Interviewer: Which surface of the target does this binder cover?

Designer: Mainly a helix and the loop before it, on a transcriptional repressor from Acetobacteraceae. Prolines and a tyrosine lie exposed there among charged side chains. All structures and verdicts here come from computed predictions of the interface, not from measurements.

Interviewer: The target sequence is MADSRFSSTSGLSFTQAVDDQLNRAVQLCRARGARLTEARRFVLGLILSADRPIGAYDLLAQIRPVQPNAAPPTVYRALDFLLEQGLIHKLERLAAFVGCTHAMMCDDGCHHHDAWGVHKAQFLICHTCGRAWELEQEKVVPALMAAAEQVGFSAETATIEVEGVCADCKRAQETE

The starting 65-residue minibinder is PKLVLTKEDWNAYDEAGGKEEFLAILKERGFTFKTQAEYSKALSEAYRDWKRENGGYDESLYDIQ

The predicted pose of the binder on its target:
Amino acid sequence: MADSRFSSTSGLSFTQAVDDQLNRAVQLCRARGARLTEARRFVLGLILSADRPIGAYDLLAQIRPVQPNAAPPTVYRALDFLLEQGLIHKLERLAAFVGCTHAMMCDDGCHHHDAWGVHKAQFLICHTCGRAWELEQEKVVPALMAAAEQVGFSAETATIEVEGVCADCKRAQETE
Amino acid sequence: PKLVLTKEDWNAYDEAGGKEEFLAILKERGFTFKTQAEYSKALSEAYRDWKRENGGYDESLYDIQ
Repeated sequence: MADSRFSSTSGLSFTQAVDDQLNRAVQLCRARGARLTEARRFVLGLILSADRPIGAYDLLAQIRPVQPNAAPPTVYRALDFLLEQGLIHKLERLAAFVGCTHAMMCDDGCHHHDAWGVHKAQFLICHTCGRAWELEQEKVVPALMAAAEQVGFSAETATIEVEGVCADCKRAQETE
Repeated sequence: PKLVLTKEDWNAYDEAGGKEEFLAILKERGFTFKTQAEYSKALSEAYRDWKRENGGYDESLYDIQ
């Protein structure tokens, strides 16, 4: 069959914008001595294509029409890899995942580890529509880490999740 | 018999991406599955056991339950 296993699954092709992000992710992984396998690429593509954070169950449901033998470890292992590579973030409050803006926009020279070596993640989450935005502030995490150091806590990671109502939802509420 | 997978097995699983190639590997070891649900359960249990021994506790597995 000329339509290889990959080609026969291509009924779920991504937009050009997402494909460009995926190709960048391939290069980032390669530079680190890692491989963005077909499954890892597909899971990342689903996450980047979603208009809101997407959970592991929904990812599996979207994979199975393309890969009928897919099992939960297909998703979990891909997610673990993508998290390890810094390509996605987990929103703990939602148990869902989003793409990492910094990884997709920066080259290998953009190291966002502060003096503490802590991986940064900062998000605004609208509880009305469920959408999330990554904050691009550089002062918030260092202030939090400094506070942790004052009590002798050795921080390894930090995640900041701010829940509220986004501008669009607030505007909609004000016109009712 | 309980399915026990090594690091190399999980690397092969990742390369197969859930495709038929990994099922063929398991068949060569004498494991067969009559349904997708049986296969999924066996893999999920094997992954949970592997993570417990090799990567610590992964709460994301329990969030799906």

Mutations are always in the binder, and the best design so far is the template. Loop residue Gly17 grazes the target, while Lys19 in helix 2 pairs with target Glu38. What is your verdict on p.Gly17Tyr with p.Lys19Glu?

Designer: Neutral; predicted binding is flat. Tyr17 meets target Asp3 and Ser4, and Glu19 pairs with target Arg5, perhaps just trading one salt bridge for another. The template stays.

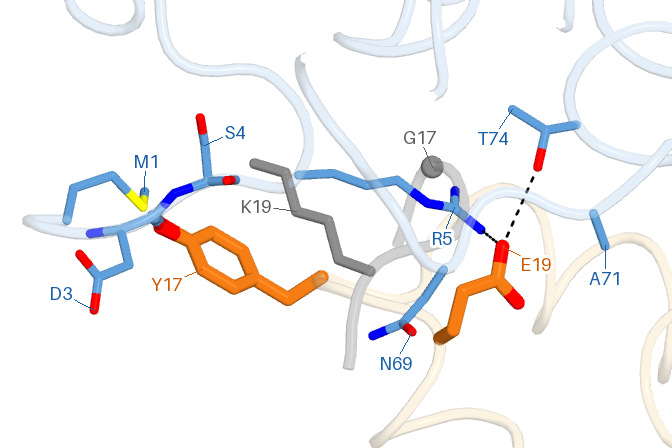
p.Gly17Tyr and p.Lys19Glu near target Asp3, Ser4 and Arg5, with old side chains gray, new ones orange and target residues blue. The close-ups each come from a single predicted structure, whose polar contacts are dashed; the text counts only contacts that most of the models share.

Interviewer: In helix 4, Ser60 and Leu61 brush target Lys90 and Tyr76, respectively. Do p.Ser60Thr and p.Leu61Lys impair binding?

Designer: Yes, predicted binding is severely impaired. No reliable pose emerges, so contacts cannot explain why.

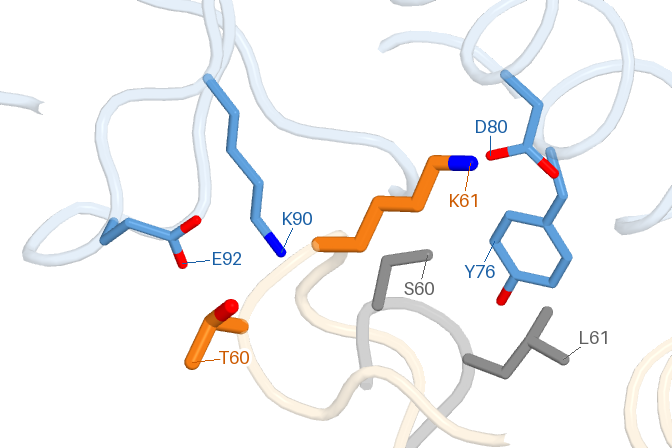
p.Ser60Thr and p.Leu61Lys overlaid on the template pose, near target Tyr76 and Lys90.

Interviewer: Asp14 in helix 1 pairs with target Arg40 and Arg77; Ser40 in helix 3 hydrogen-bonds to target Arg64. Would p.Asp14Ala with p.Ser40Trp make the complex more or less stable?

Designer: Far less stable, by prediction, with no trustworthy pose. Lost salt bridges or tryptophan's bulk could be responsible.

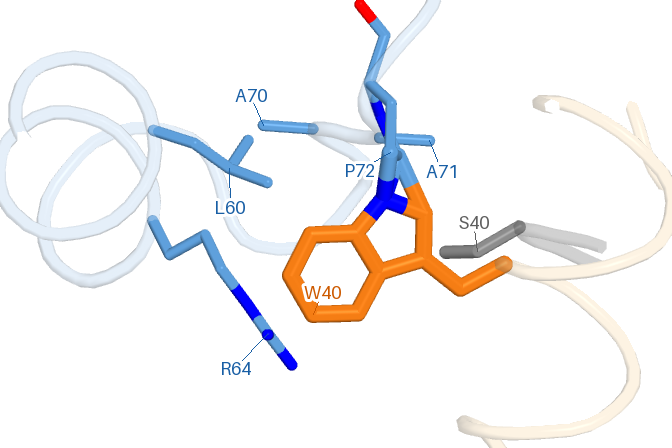
p.Ser40Trp near target Arg64 and Pro72.

Interviewer: Tyr62 and Asp63 in helix 4 lack steady contacts. Is the p.Tyr62His, p.Asp63Ser mutant a stronger binder than the template?

Designer: Yes, predicted stronger, and it becomes the template. His62 hydrogen-bonds to target Tyr76 and Asp80, while Ser63 hardly engages. Binder Leu61 gains packing against target Leu79, suggesting that this end seats better.

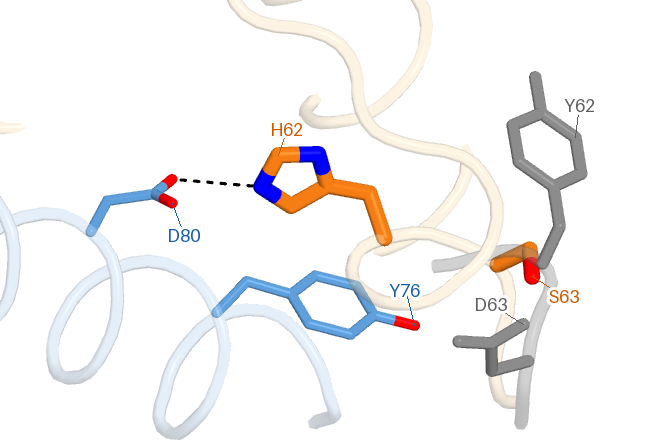
p.Tyr62His and p.Asp63Ser near target Tyr76 and Asp80, with the old binder overlaid on the new pose.

Interviewer: Tyr13 in helix 1 touches target Pro73 and hydrogen-bonds to target Thr74; Leu61 rests against target Leu79 and Phe97. Your verdict on p.Tyr13Phe with p.Leu61Ile?

Designer: Favourable; predicted binding rises, and both carry forward. Phe13 loses the hydrogen bonds but adds target Arg77, and Ile61 adds target Lys90. Better packing at either site may explain it.

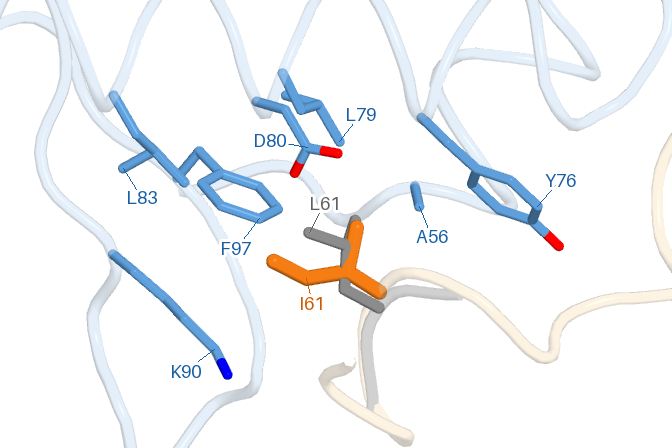
p.Leu61Ile near target Leu79, Lys90 and Phe97.

Interviewer: Loop residue Ala16 has no steady partner, and Ser60 hydrogen-bonds to target Lys90. Do p.Ala16Pro and p.Ser60Asp impair binding?

Designer: No, they improve predicted binding and join the template. Asp60 forms a salt bridge with target Lys90, despite the like charge of target Glu92 nearby. Pro16 makes little contact but may stiffen its loop.

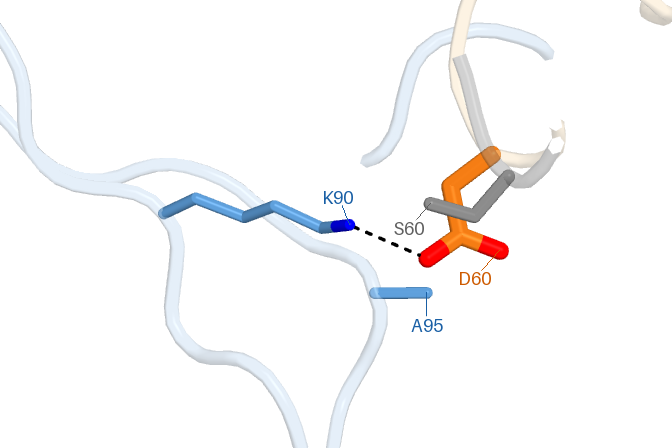
p.Ser60Asp near target Lys90 and Ala95.

Interviewer: Asp60 holds that bridge, and Leu43 in helix 3 lies against target Pro73. How would p.Leu43Tyr with p.Asp60Asn affect the complex's stability?

Designer: It is predicted to be far less stable, without a dependable pose. Tyrosine may crowd the proline, and asparagine lacks the bridging charge.

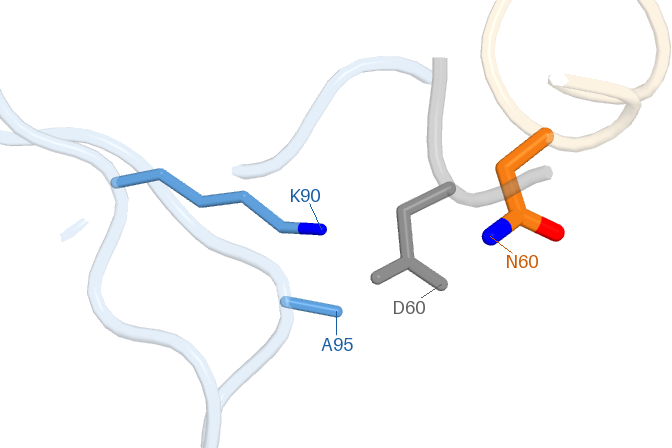
p.Asp60Asn overlaid on the template pose, near target Lys90 and Ala95.

Interviewer: Lys19 now touches target Met1, and His62 meets target Tyr76 and Asp80. Is the p.Lys19Tyr, p.His62Tyr mutant stronger?

Designer: No, predicted much weaker. Tyr19 reaches target Asn69 and Tyr62 keeps histidine's partners, so the contacts leave this unexplained.

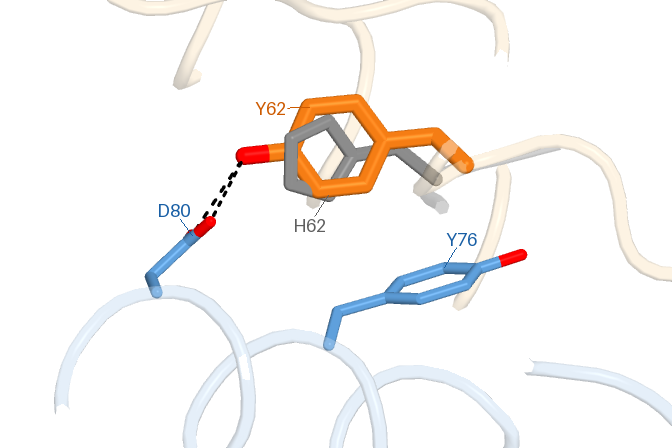
p.His62Tyr near target Tyr76 and Asp80.

Interviewer: Gly17 skims target Ser4, and Ser44 in helix 3 skims target Pro72, Pro73 and Tyr76. Your verdict on p.Gly17Glu with p.Ser44Thr?

Designer: Neutral; computed binding is flat, so neither is kept. Glu17 finds no partner. Thr44 packs against target Tyr76, perhaps offsetting packing lost elsewhere.

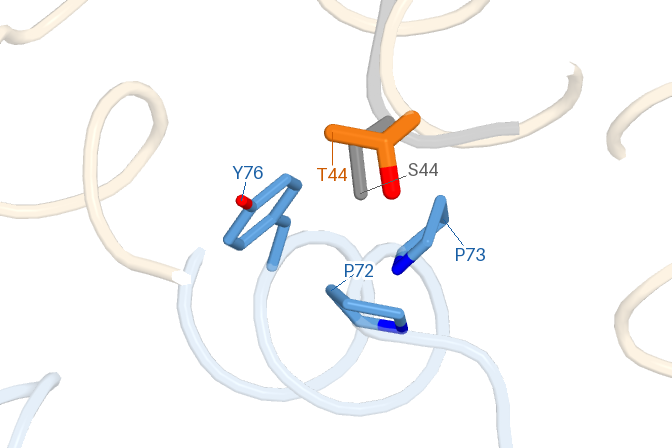
p.Ser44Thr near target Pro72, Pro73 and Tyr76.

Interviewer: Ser40 sits against target Ala71 and Pro72, and Ser63 grazes target Tyr76. Do p.Ser40Asp and p.Ser63Glu impair binding?

Designer: Yes, greatly, in the prediction. Glu63 has no steady contact. Asp40 pairs with target Arg64, but the binder shifts and loses bridges to target Arg35 and Arg40, probably a poor exchange.

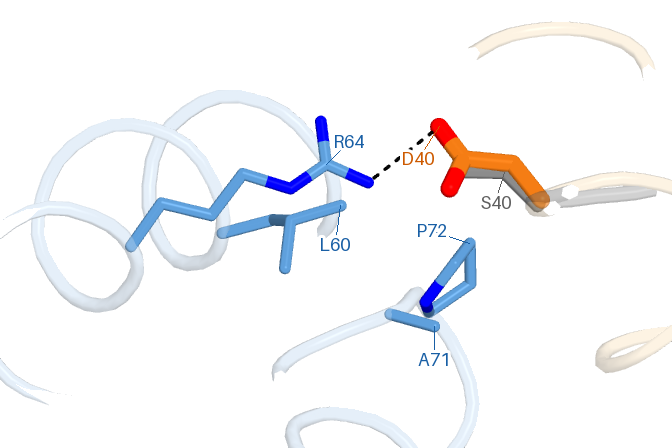
p.Ser40Asp near target Arg64 and Pro72, with the old binder overlaid on the new pose.

Interviewer: Ser40 has that same packing, while Leu23 in helix 2 lacks a steady target partner. Would p.Leu23Phe with p.Ser40Tyr make the complex more or less stable?

Designer: Far less stable, as modelled. Tyr40 hydrogen-bonds to the target backbone at Pro68 and Ala70, but binder Gln36 and Tyr39 lose contacts with that loop. Its bulk may displace them, or Phe23, still off the interface, may disturb the fold.

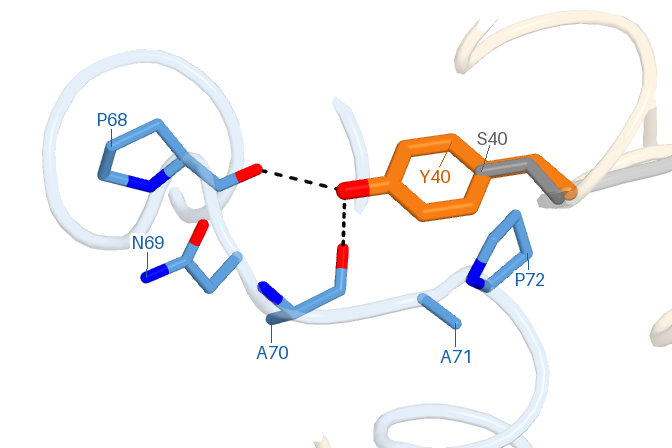
p.Ser40Tyr near target Pro68, Asn69 and Ala70.

Interviewer: Gly17 only brushes target Ser4, and Lys51 in helix 3 pairs with target Asp80. Is the p.Gly17Trp, p.Lys51Asn mutant stronger?

Designer: No, predicted far weaker. Trp17 packs widely, including against target Phe42 and Ile63, but the pose moves and Asn51 makes no bridge. The new packing apparently cannot compensate.

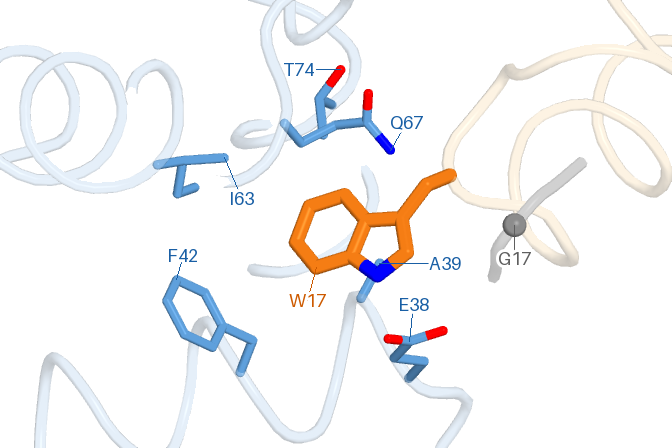
p.Gly17Trp near target Phe42 and Ile63, with the old binder overlaid on the new pose.

Interviewer: Glu20 in helix 2 grazes target Met1, and Ile61 nestles against target Tyr76, Leu79 and Phe97. Your verdict on p.Glu20Gly with p.Ile61Leu?

Designer: Unfavourable; predicted binding falls sharply. Leu61 misses target Phe97 here, and Gly20, without contacts, may loosen its helix.

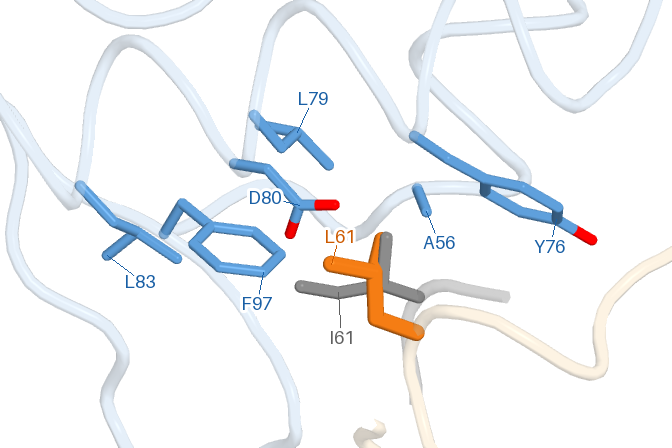
p.Ile61Leu near target Tyr76, Leu79 and Phe97.

Interviewer: With Leu43 on target Pro73 and Ile61 on that hydrophobic patch, do p.Leu43Met and p.Ile61Val impair binding?

Designer: Yes, predicted binding suffers badly. Met43 adds target Ala71 and Val61 keeps all three partners, so the contacts offer no explanation.

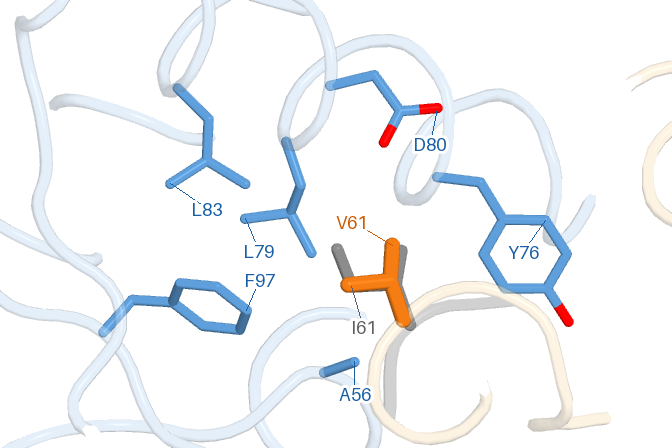
p.Ile61Val near target Tyr76, Leu79 and Phe97.

Interviewer: Trp50 in helix 3 scarcely reaches target Arg77, and Asp60 pairs with target Lys90. Would the complex be more or less stable with p.Trp50Gln and p.Asp60Tyr?

Designer: Much less stable, by prediction, and its pose is uncertain. Tyrosine cannot form the salt bridge, and the tryptophan may support the binder's fold.

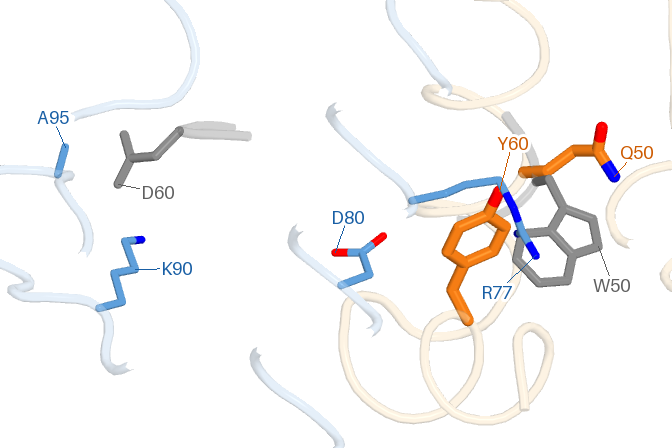
p.Trp50Gln and p.Asp60Tyr overlaid on the template pose, near target Arg77 and Lys90.

Interviewer: Lys19 touches target Met1. Tyr47 in helix 3 spans target Pro73, Tyr76 and Arg77 and hydrogen-bonds to target Asp80. Is the p.Lys19Tyr, p.Tyr47Leu mutant stronger?

Designer: No, predicted far weaker. Tyr19 bonds to target Asn69, but Leu47 loses target Tyr76 and Asp80, and the binder shifts. Tyr47's ring and hydroxyl probably help anchor it.

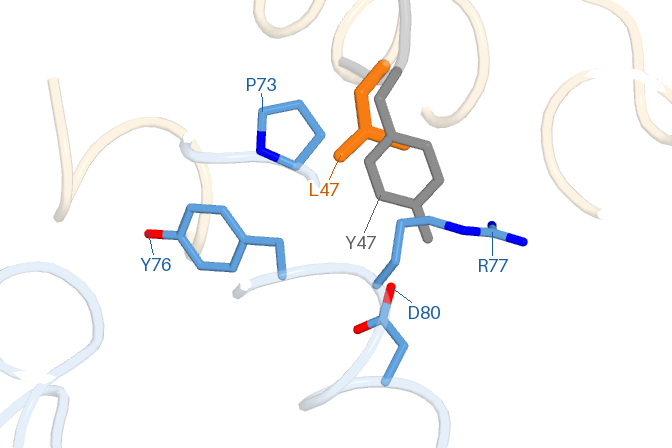
p.Tyr47Leu near target Pro73, Tyr76, Arg77 and Asp80.

Interviewer: Starting again from Lys19 on target Met1 and Ile61 on its patch, what is your verdict on p.Lys19Arg with p.Ile61Leu?

Designer: Unfavourable; computed binding goes down. Arg19 bonds to the backbone of target Asn69, and Leu61 keeps isoleucine's partners, including target Phe97. Contacts alone don't explain it, though leucine's shape may fit less well.

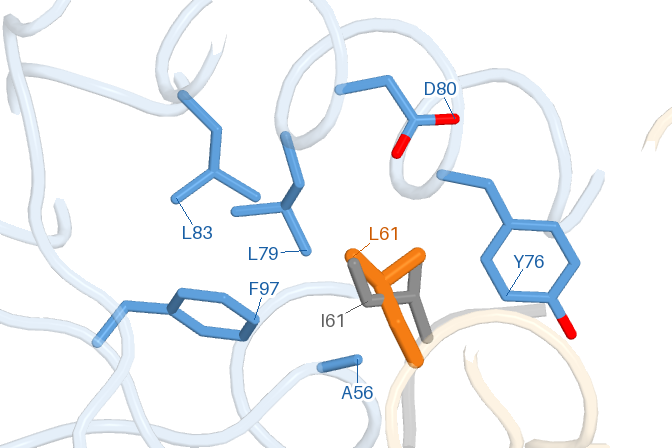
p.Ile61Leu beside target Tyr76, Leu79 and Phe97.

Interviewer: Asp60 pairs with target Lys90, and His62 meets target Tyr76 and Asp80. Do p.Asp60Ser and p.His62Tyr impair binding?

Designer: Yes, predicted binding is impaired. Tyr62 retains those partners, but Ser60 offers target Lys90 only a hydrogen bond, and binder Ile61 loses target Leu79. The missing charge plausibly contributes.

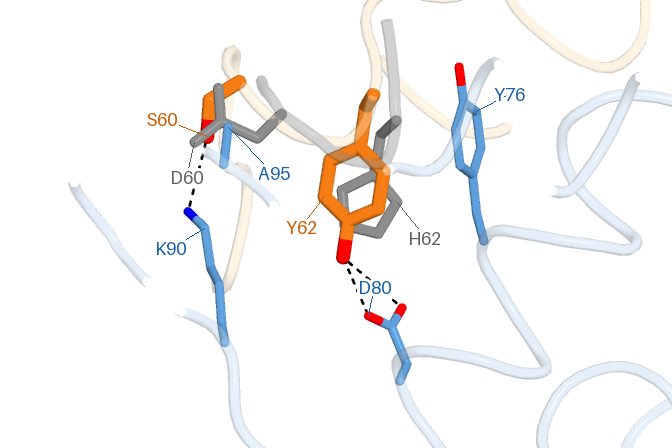
p.Asp60Ser and p.His62Tyr near target Tyr76, Asp80 and Lys90.

Interviewer: Which design is best overall?

Designer: The one carrying p.Tyr13Phe, p.Ala16Pro, p.Ser60Asp, p.Leu61Ile, p.Tyr62His and p.Asp63Ser. It has a confidently modelled interface and is predicted to bind far better than the start. Its sequence is PKLVLTKEDWNAFDEPGGKEEFLAILKERGFTFKTQAEYSKALSEAYRDWKRENGGYDEDIHSIQ

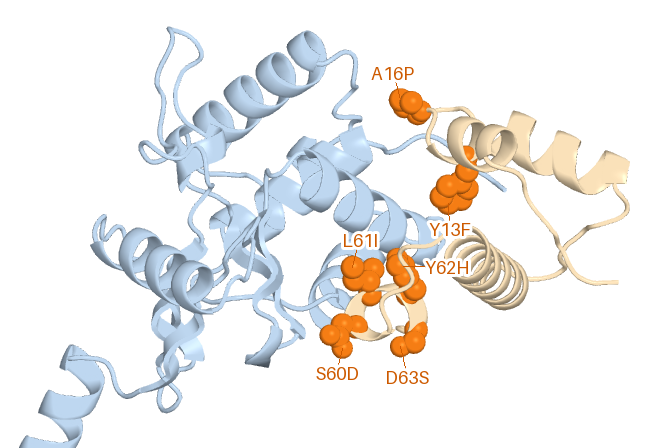
The final complex, with the target pale blue, the binder pale orange and changed side chains as orange spheres.

Interviewer: What does this target want from a binder?

Designer: The predictions favour hydrophobic cover for target Pro73, from binder Trp10, Phe13, Leu43 and Tyr47, surrounded by complementary charges. Binder Asp14 serves target Arg40 and Arg77, binder Glu15 serves target Arg35, and binder Asp58 and Asp60 serve target Lys90. Target Asp80 takes polar partners in binder Tyr47, Lys51 and His62, while the patch at target Leu79 and Phe97 seems to prefer isoleucine at binder position 61.

They also favour keeping binder position 40 small, and avoiding new contacts that cost established salt bridges or shift the pose. Because the mutations come in pairs, each single-residue preference remains an inference.